A helical protein surface poses a problem of balance: a binder must bury its nonpolar patches without stranding the charged and polar groups around them. Here the target was a four helix bundle protein from Verrucomicrobiota, possibly one domain of it, and the binder was a 94-residue minibinder. All structures and effects on binding were computed by a prediction model rather than measured.

Target sequence: METFEKLEVWREGKELAVEIYRSFRGCRDFSFRDQIQRAAVSVPANIAEGLERNSPAECKQFMSFAKGSAGEVRAFLLIAEEVQLLDKDQAQRLREQAIRVSKRLYRFILSLEARFHLKRGGCRTPFPPST

Starting binder: DPIEFLLEFLQFFNAYFDSDEDYDDDDDDDDDDDDDDEALLRDIVLLIALQILHWARKNNDPKVKKYAKEFLRFLIEKFPGPLAEDIKEIEEEL

Folding the sequences together gives this model.
């Protein structure tokens, strides 16, 4: 078992990617399918990459990339529903799954920033460490 | 200094578990289930363990490896049960 497989946030990202692949297997809009599948795979790929980095700051950067890719999946799913590449129930289920992944990544990133004193785009943290 | 790096992780680890309770939640998309909080805690602890493993492997220094093992053993003792089993697997990769 790879070490990143132990993380629930990776497992959820991987499950989203798998469900996107399954849901689009019969899709004949190959350009759209390739785009959403690439975005979906980037979610767990970026999480795994972050875990191979040497610092919490680099780890956070890749978790942010993963969150961005989950946002792309959410956007593509809205389009896929509108143009009927997925039925309504399937699109809604996948969107709920992608939203959960996005929220878990968001909370993970906030926890890294708060507890490892990581800067947000150069802003100072308001919390001094309790020394 | 590799030792100072480990101590920074330990200090922030302790602060995380001692003071992460007191948010005023005024967000309307607050779906903090007990399961979600447990999963977040588990993932943060595993991230710390994996960062220690990766750091020890990259440094190729017996002192760094020794401290990495000590820190992982500390985590195993602090978090008994399934999380400890996952951390033990990480320790075995040192």
């Amino acid at each position: 078992m790879e070490t990143f497989e132990k993380l629930e946030v990776w497992r959820e990202g991987k499950e989203l990617a798998v469900e996107i692949y399954r849901s689009f297997r019969g899709c004949r809009d190959f350009s759209f399918r390739d785009q959403i599948q690439r975005a979906a795979v980037s979610v767990p790929a970026n999480i795994a990459e972050g875990l191979e980095r040497n610092s919490p700051a680099e780890c956070k950067q890749f978790m942010s990339f993963a969150k961005g890719s989950a946002g792309e999946v959410r956007a593509f799913l809205l389009i896929a529903e509108e143009v009927q590449l997925l039925d309504k129930d399937q699109a809604q289920r996948l969107r709920e799954q992608a939203i959960r992944v996005s929220k878990r990544l968001y909370r993970f990133i906030l926890s890294l920033e708060a507890r490892f004193h990581l800067k947000r785009g150069g802003c100072r943290t308001p919390f001094p460490p309790s020394t | 200094d590799p030792i100072e790096f480990l101590l920074e992780f330990l200090q922030f680890f302790n602060a995380y578990f001692d003071s992460d309770e007191d948010y005023d939640d005024d967000d309307d998309d607050d779906d903090d289930d007990d399961d979600d909080d447990e999963a977040l805690l588990r993932d943060i602890v595993l991230l710390i363990a994996l960062q220690i493993l990766h750091w020890a492997r990259k440094n190729n220094d017996p002192k760094v490896k020794k401290y990495a093992k000590e820190f992982l053993r500390f985590l195993i003792e602090k978090f008994p049960g399934p999380l400890a089993e996952d951390i033990k697997e990480i320790e075995e990769e040192l």

Each variant was made from the baseline, the best design up to that point, and compared with it. Mutations always refer to the binder.

## Variant 1: F12Q + Q51L

The model could not place the starting binder with confidence, so neither Phe12 in helix 1 nor Gln51 in helix 2 had assignable contacts. Swapping in F12Q + Q51L gave a stronger predicted binder, which became the baseline.

The new Leu51 rested against the target's Asn54, Ser55 and Pro56, where a loop runs into a helix, while Gln12 made no lasting contact. The leucine plausibly supplied a nonpolar anchor, though the two mutations were not tested apart.

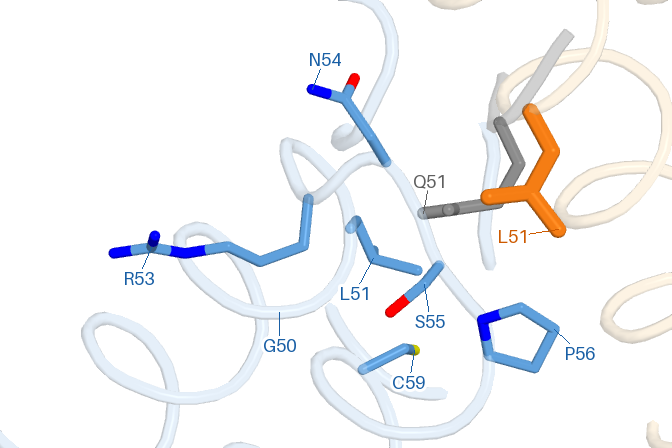
Q51L near target Asn54, Ser55 and Pro56, with the old side chain gray, the new one orange and target residues blue. Dashes in these pictures mark polar contacts in a single prediction; only those that persist from model to model count as bonds in the text.

## Variant 2: L47A + K58E

In helix 2, Leu47 lay against target Cys59, Phe108 and Leu112, and Lys58 grazed target Asn54. The modelled interface with L47A + K58E was likely better than the baseline's, and both mutations were kept.

Ala47 touched only Phe108, and Glu58 hydrogen-bonded to target Asn54. A smaller side chain may have let the helix settle closer, or the new hydrogen bond may have supplied the gain.

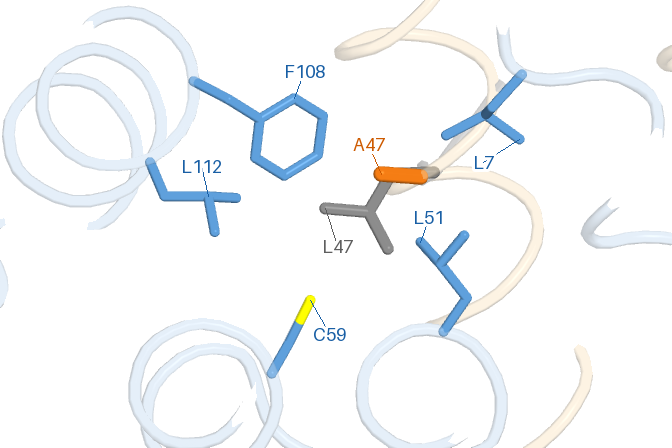
L47A beside target Cys59, Phe108 and Leu112.

## Variant 3: L46F + E89D

Leu46 in helix 2 contacted target Lys6 and Leu7, while Glu89 in helix 4 leaned on that lysine and formed a salt bridge with it. Per the model, L46F + E89D probably lowered affinity, so the baseline stood.

Phe46 additionally reached target Thr3, but Asp89 lost hold of Lys6, as did the binder's Ile90. Aspartate is one methylene shorter than glutamate and may have fallen short, or the bulky ring may have disturbed this corner. Contacts gained elsewhere did not compensate.

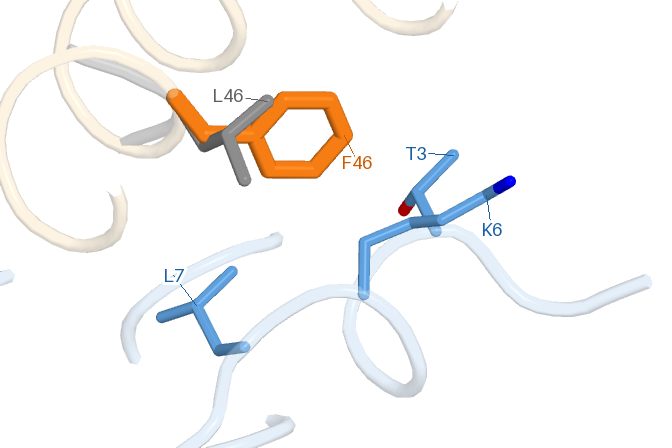
L46F beside target Thr3, Lys6 and Leu7.

## Variant 4: A47K + I48V + H54L

Ala47 touched target Phe108, and Ile48 touched target Phe116. His54 hydrogen-bonded to the backbone of target Leu51 and lay against target Glu52 and Asn54. Under A47K + I48V + H54L, predicted affinity fell steeply, and the variant was discarded.

No reliable pose remained. Lysine at position 47 would push a long, charged side chain into a nonpolar patch, and leucine at 54 cannot form a side-chain hydrogen bond. Either could have done the damage.

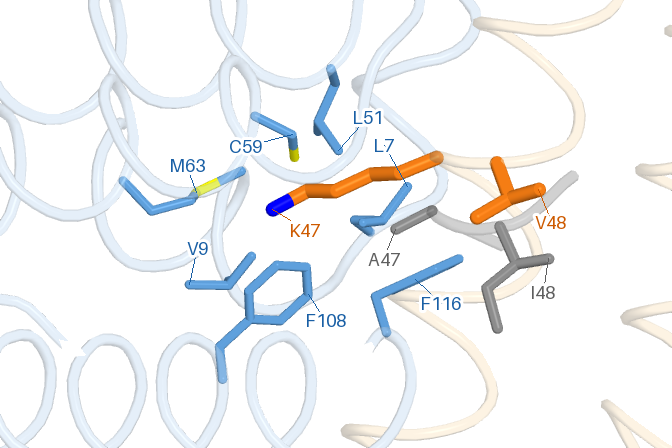
A47K and I48V, laid onto the earlier design's pose, near target Phe108 and Phe116.

## Variant 5: L41F + D43E

Leu41 only brushed target Arg115. Asp43, also in helix 2, nestled against target Leu7, Glu8 and Phe108 and hydrogen-bonded to the backbone of Glu8 and Val9. The computed consequence of L41F + D43E was greatly weakened binding, and neither mutation was kept.

Both new residues retained their predecessors' partners, so the contacts did not explain the loss. One possibility is that the longer glutamate reached the same backbone groups only under strain.

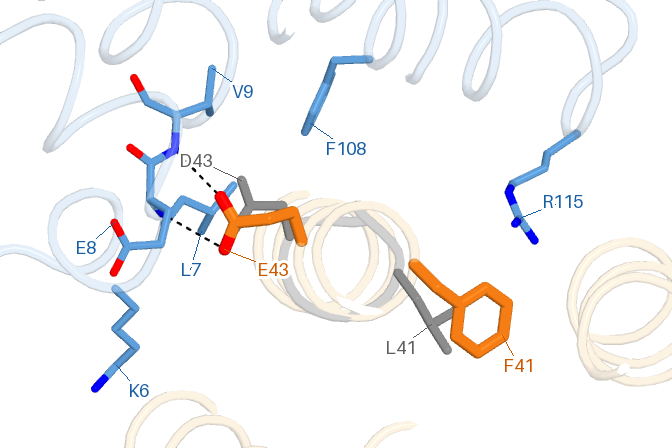
D43E and L41F near target Leu7, Glu8, Val9, Phe108 and Arg115.

## Variant 6: D33E + A39I + H54N

Along helix 2, Asp33 had no stable partner, Ala39 skimmed target Arg104, and His54 bonded to the backbone of target Leu51. The binder with D33E + A39I + H54N was predicted to outbind the baseline and replaced it.

Glu33 stayed unengaged, while Ile39 packed against target Glu8 and Arg104. The binder's Asn54 hydrogen-bonded to the backbone of target Leu51, Glu52 and Arg53, and its Leu51 gained target Cys59. A compact amide that both donates and accepts hydrogen bonds suits exposed backbone, although the added bulk at position 39 may also have helped.

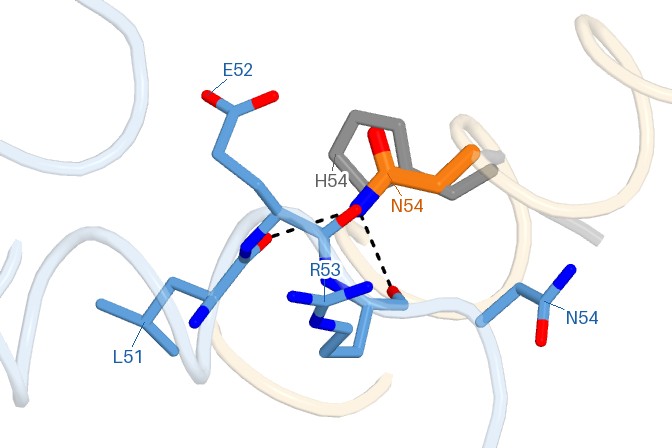
H54N beside target Leu51, Glu52, Arg53 and Asn54.

## Variant 7: D43Y + L50Q + E58A

Asp43 held the backbone of target Glu8 and Val9, Leu50 covered target Thr3 and Leu51, and Glu58 bonded to target Asn54. With D43Y + L50Q + E58A swapped in, the binder ended up far weaker in the prediction and was set aside.

The model could no longer settle on a pose. Tyrosine probably crowded the aspartate's niche, glutamine made a nonpolar contact polar, and alanine removed a hydrogen-bonding group. Their shares of the loss could not be separated.

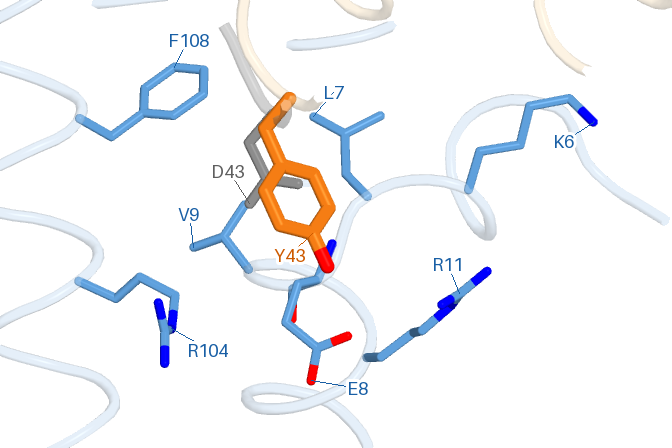
D43Y, laid onto the earlier design's pose, near target Leu7, Glu8, Val9 and Phe108.

## Variant 8: L40F + L51D

Leu40 sat on target Arg107 and Phe108, and the binder's Leu51 on target Asn54, Ser55, Pro56 and Cys59. The predicted interface for L40F + L51D was likely much worse than that of the baseline, which remained in place.

This variant had no dependable pose. Burying aspartate against proline and cysteine would strip water from a charge with little in return, and phenylalanine may have been too large for position 40.

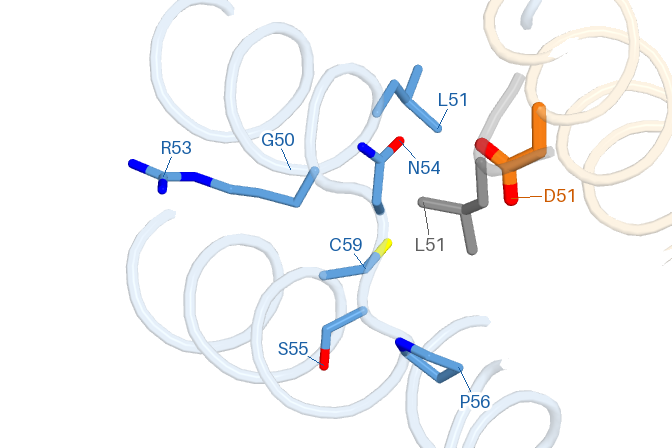
L51D near target Asn54, Ser55, Pro56 and Cys59.

## Variant 9: E8K + L51Y

The binder's Glu8, in helix 1, had no persistent target contact, whereas its Leu51 spanned target Asn54 to Pro56 and reached Cys59. According to the model, E8K + L51Y probably reduced affinity, and the pair was dropped.

Lys8 also found no partner, and Tyr51 kept only Pro56. A flat, rigid ring seemed to fit this hollow less well than leucine, though a longer-range effect of the charge reversal could not be excluded.

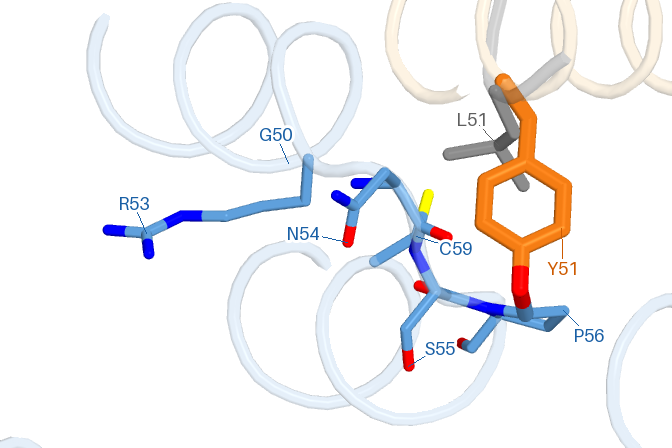
L51Y near target Asn54, Ser55, Pro56 and Cys59.

## Variant 10: F17R + R42M + I48V

Phe17 in helix 1 had no consistent contact in this baseline, Arg42 sat near the like charge of target Arg11, and Ile48 touched target Phe116. Under F17R + R42M + I48V, predicted affinity hardly moved, so the baseline was retained.

Arg17 grazed target Arg115, Met42 had no lasting partner, and Val48 still met Phe116. Removing one close pair of positive charges while introducing another may have evened out. Valine's tolerance here suggested that I48V was not the main problem in variant 4.

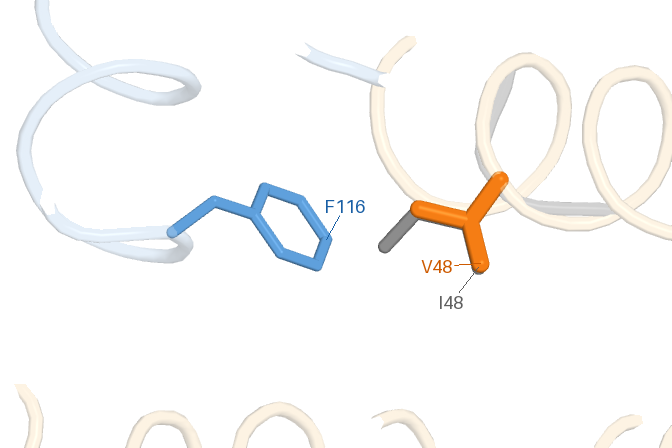
I48V beside target Phe116.

## Variant 11: Y16W + I48L

Tyr16 in helix 1 lay along target Arg115, and Ile48 against target Phe116. The expected consequence of Y16W + I48L was essentially preserved binding, and the baseline did not change.

Trp16 and Leu48 kept the same partners. Either aromatic ring could apparently cover the arginine, and position 48 seemed to accept isoleucine, valine or leucine alike.

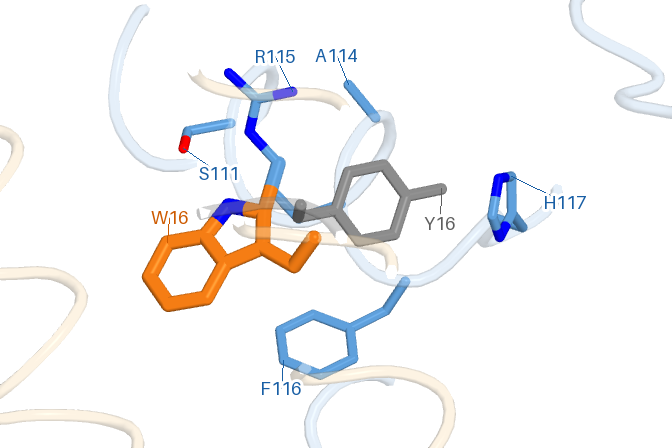
Y16W near target Ala114, Arg115 and His117.

## Variant 12: D1H + I44V + L51Y

Asp1, at the binder's N-terminus, made no steady contact. Ile44 packed against target Phe108, Ser111 and Leu112, and the binder's Leu51 against target Asn54, Ser55, Pro56 and Cys59. The binder with D1H + I44V + L51Y fell far short of the baseline in the model and was rejected.

His1 stayed free. Val44 kept Phe108 and met target Arg115 but lost Ser111 and Leu112, while Tyr51 held only Pro56 and Cys59. The drop exceeded that of variant 9, which also carried L51Y, hinting that shortening residue 44 added a cost.

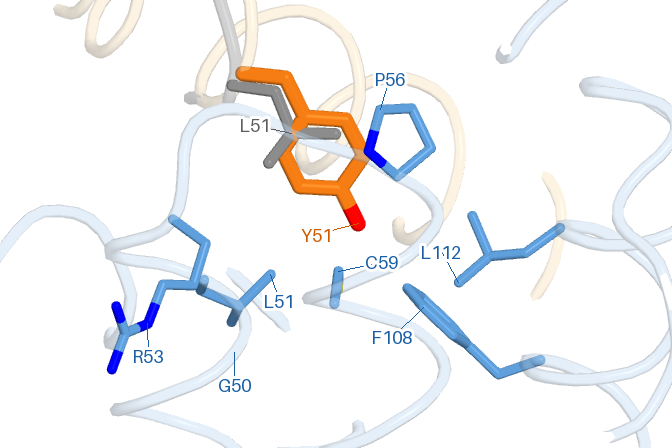
L51Y near target Leu51, Pro56 and Cys59.

## Variant 13: L50I + E93L

Leu50 in helix 2 contacted target Thr3 and Leu51, and Glu93 in helix 4 just reached Thr3. Swapping in L50I + E93L produced a stronger binder by the model's estimate, and it became the baseline.

Both residues kept the same partners, leaving the gain unexplained by contacts. Isoleucine may have fitted more snugly, or an uncharged residue may have suited the rim better.

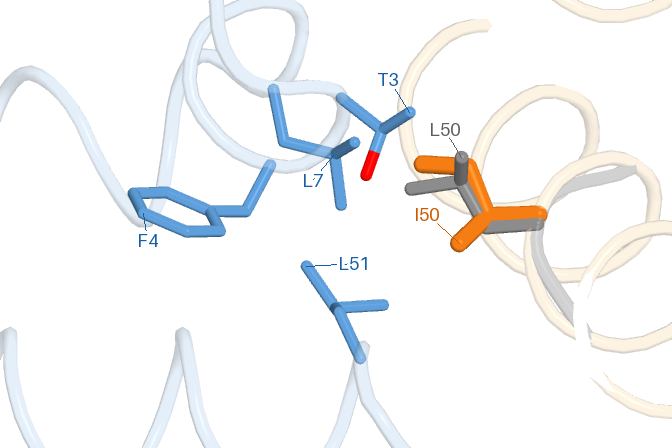
L50I near target Thr3, Phe4, Leu7 and Leu51.

## Variant 14: S19E + I44L

Ser19 in helix 1 had no regular partner, while Ile44 rested on target Phe108, Ser111 and Leu112. The computed interface for S19E + I44L was likely on a par with the baseline's, and neither mutation was adopted.

Glu19 remained unengaged, and Leu44 kept all three partners, unlike valine earlier. Side-chain size therefore seemed to matter more here than the position of the branch.

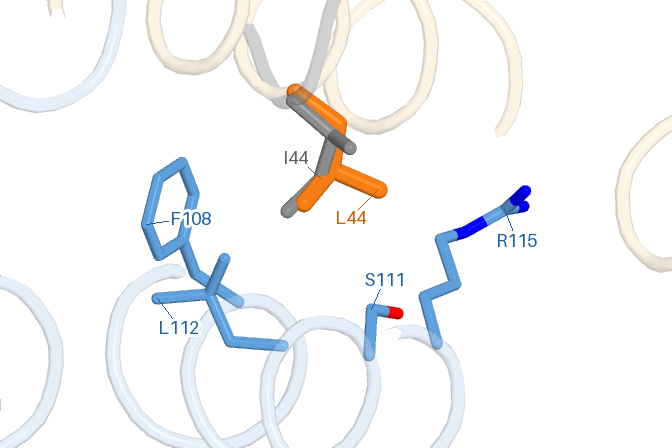
I44L beside target Phe108, Ser111 and Leu112.

## Variant 15: D43N + E58Q

Asp43 bonded to the backbone of target Glu8 and Val9, and Glu58 to target Asn54. Per the model, D43N + E58Q, which turned both acids into amides, probably lowered affinity, so the baseline stood.

Gln58 kept its hydrogen bond and added packing against the same asparagine. Asn43 still bonded to Glu8 but lost the bond to Val9. A carboxylate can accept hydrogen bonds from neighboring backbone NH groups with both oxygens, whereas an amide has only one, making position 43 the likelier cause.

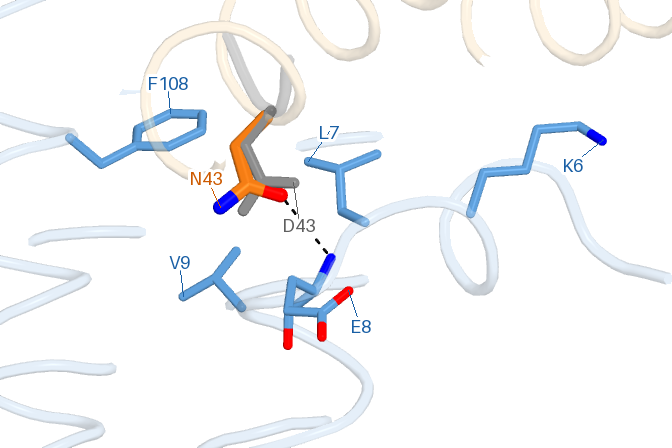
D43N beside target Leu7, Glu8, Val9 and Phe108.

## Variant 16: S19E + W55A

Ser19 had no lasting contact, and Trp55 in helix 2 only skimmed target Asn54. Under S19E + W55A, predicted affinity stayed about level, and the baseline was kept.

Glu19 again found no partner, Ala55 still grazed that asparagine, and the binder's Phe5 picked up target Pro56. The large indole ring apparently contributed little.

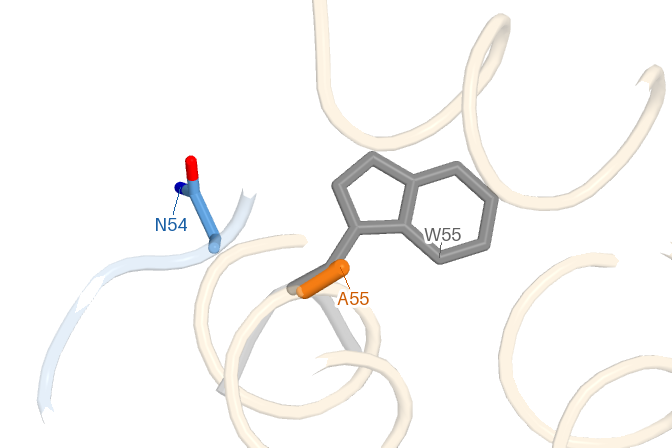
W55A beside target Asn54.

## What the predictions favor

The best design was variant 13, carrying F12Q + D33E + A39I + L47A + L50I + Q51L + H54N + K58E + E93L. Its interface was modelled with confidence, and it was predicted to bind far better than the start.

Final binder: DPIEFLLEFLQQFNAYFDSDEDYDDDDDDDDDEDDDDEILLRDIVLAIAILILNWARENNDPKVKKYAKEFLRFLIEKFPGPLAEDIKEIEELL

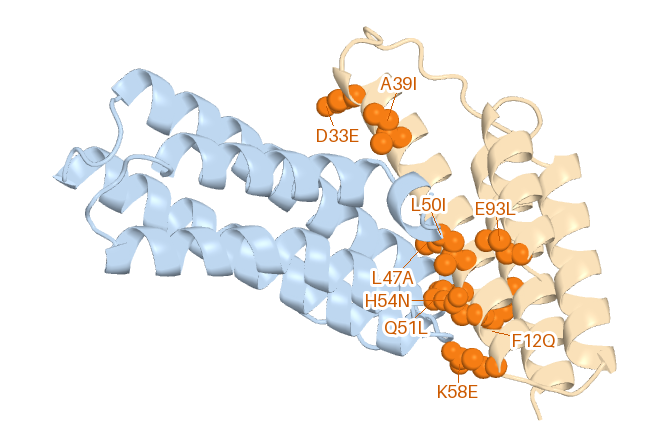
The final complex, with the target pale blue, the binder pale orange and side chains that differ from the start as orange spheres.

Helix 2 carried most of the interface. Around target Phe108, the predictions favored leucine at binder position 40, isoleucine or leucine at 44 and a small alanine at 47. They also favored aliphatic side chains at 39, 46, 48 and 50, and leucine at 51 against target Pro56 and Cys59. From helix 1, Phe9, Tyr16 and Phe17 covered the target's Ala114 to His117 stretch.

The preferred polar residues were Asp43 for the backbone of target Glu8 and Val9, Asn54 for the backbone of target Leu51 to Arg53, and Glu58 for target Asn54. Salt bridges flanked this core, joining binder Asp36 and Asp37 to target Arg104 and Arg107, and binder Asp86 and Glu89 to target Lys6.

The predictions argued against replacing Asp43, placing a charge at 47 or 51, putting tyrosine at 51, or shortening 44 or 89. They also gave no support to phenylalanine at 40, 41 or 46. Because every variant combined mutations, these preferences remain inferences, firmest at positions 43 and 51, where several substitutions pointed the same way.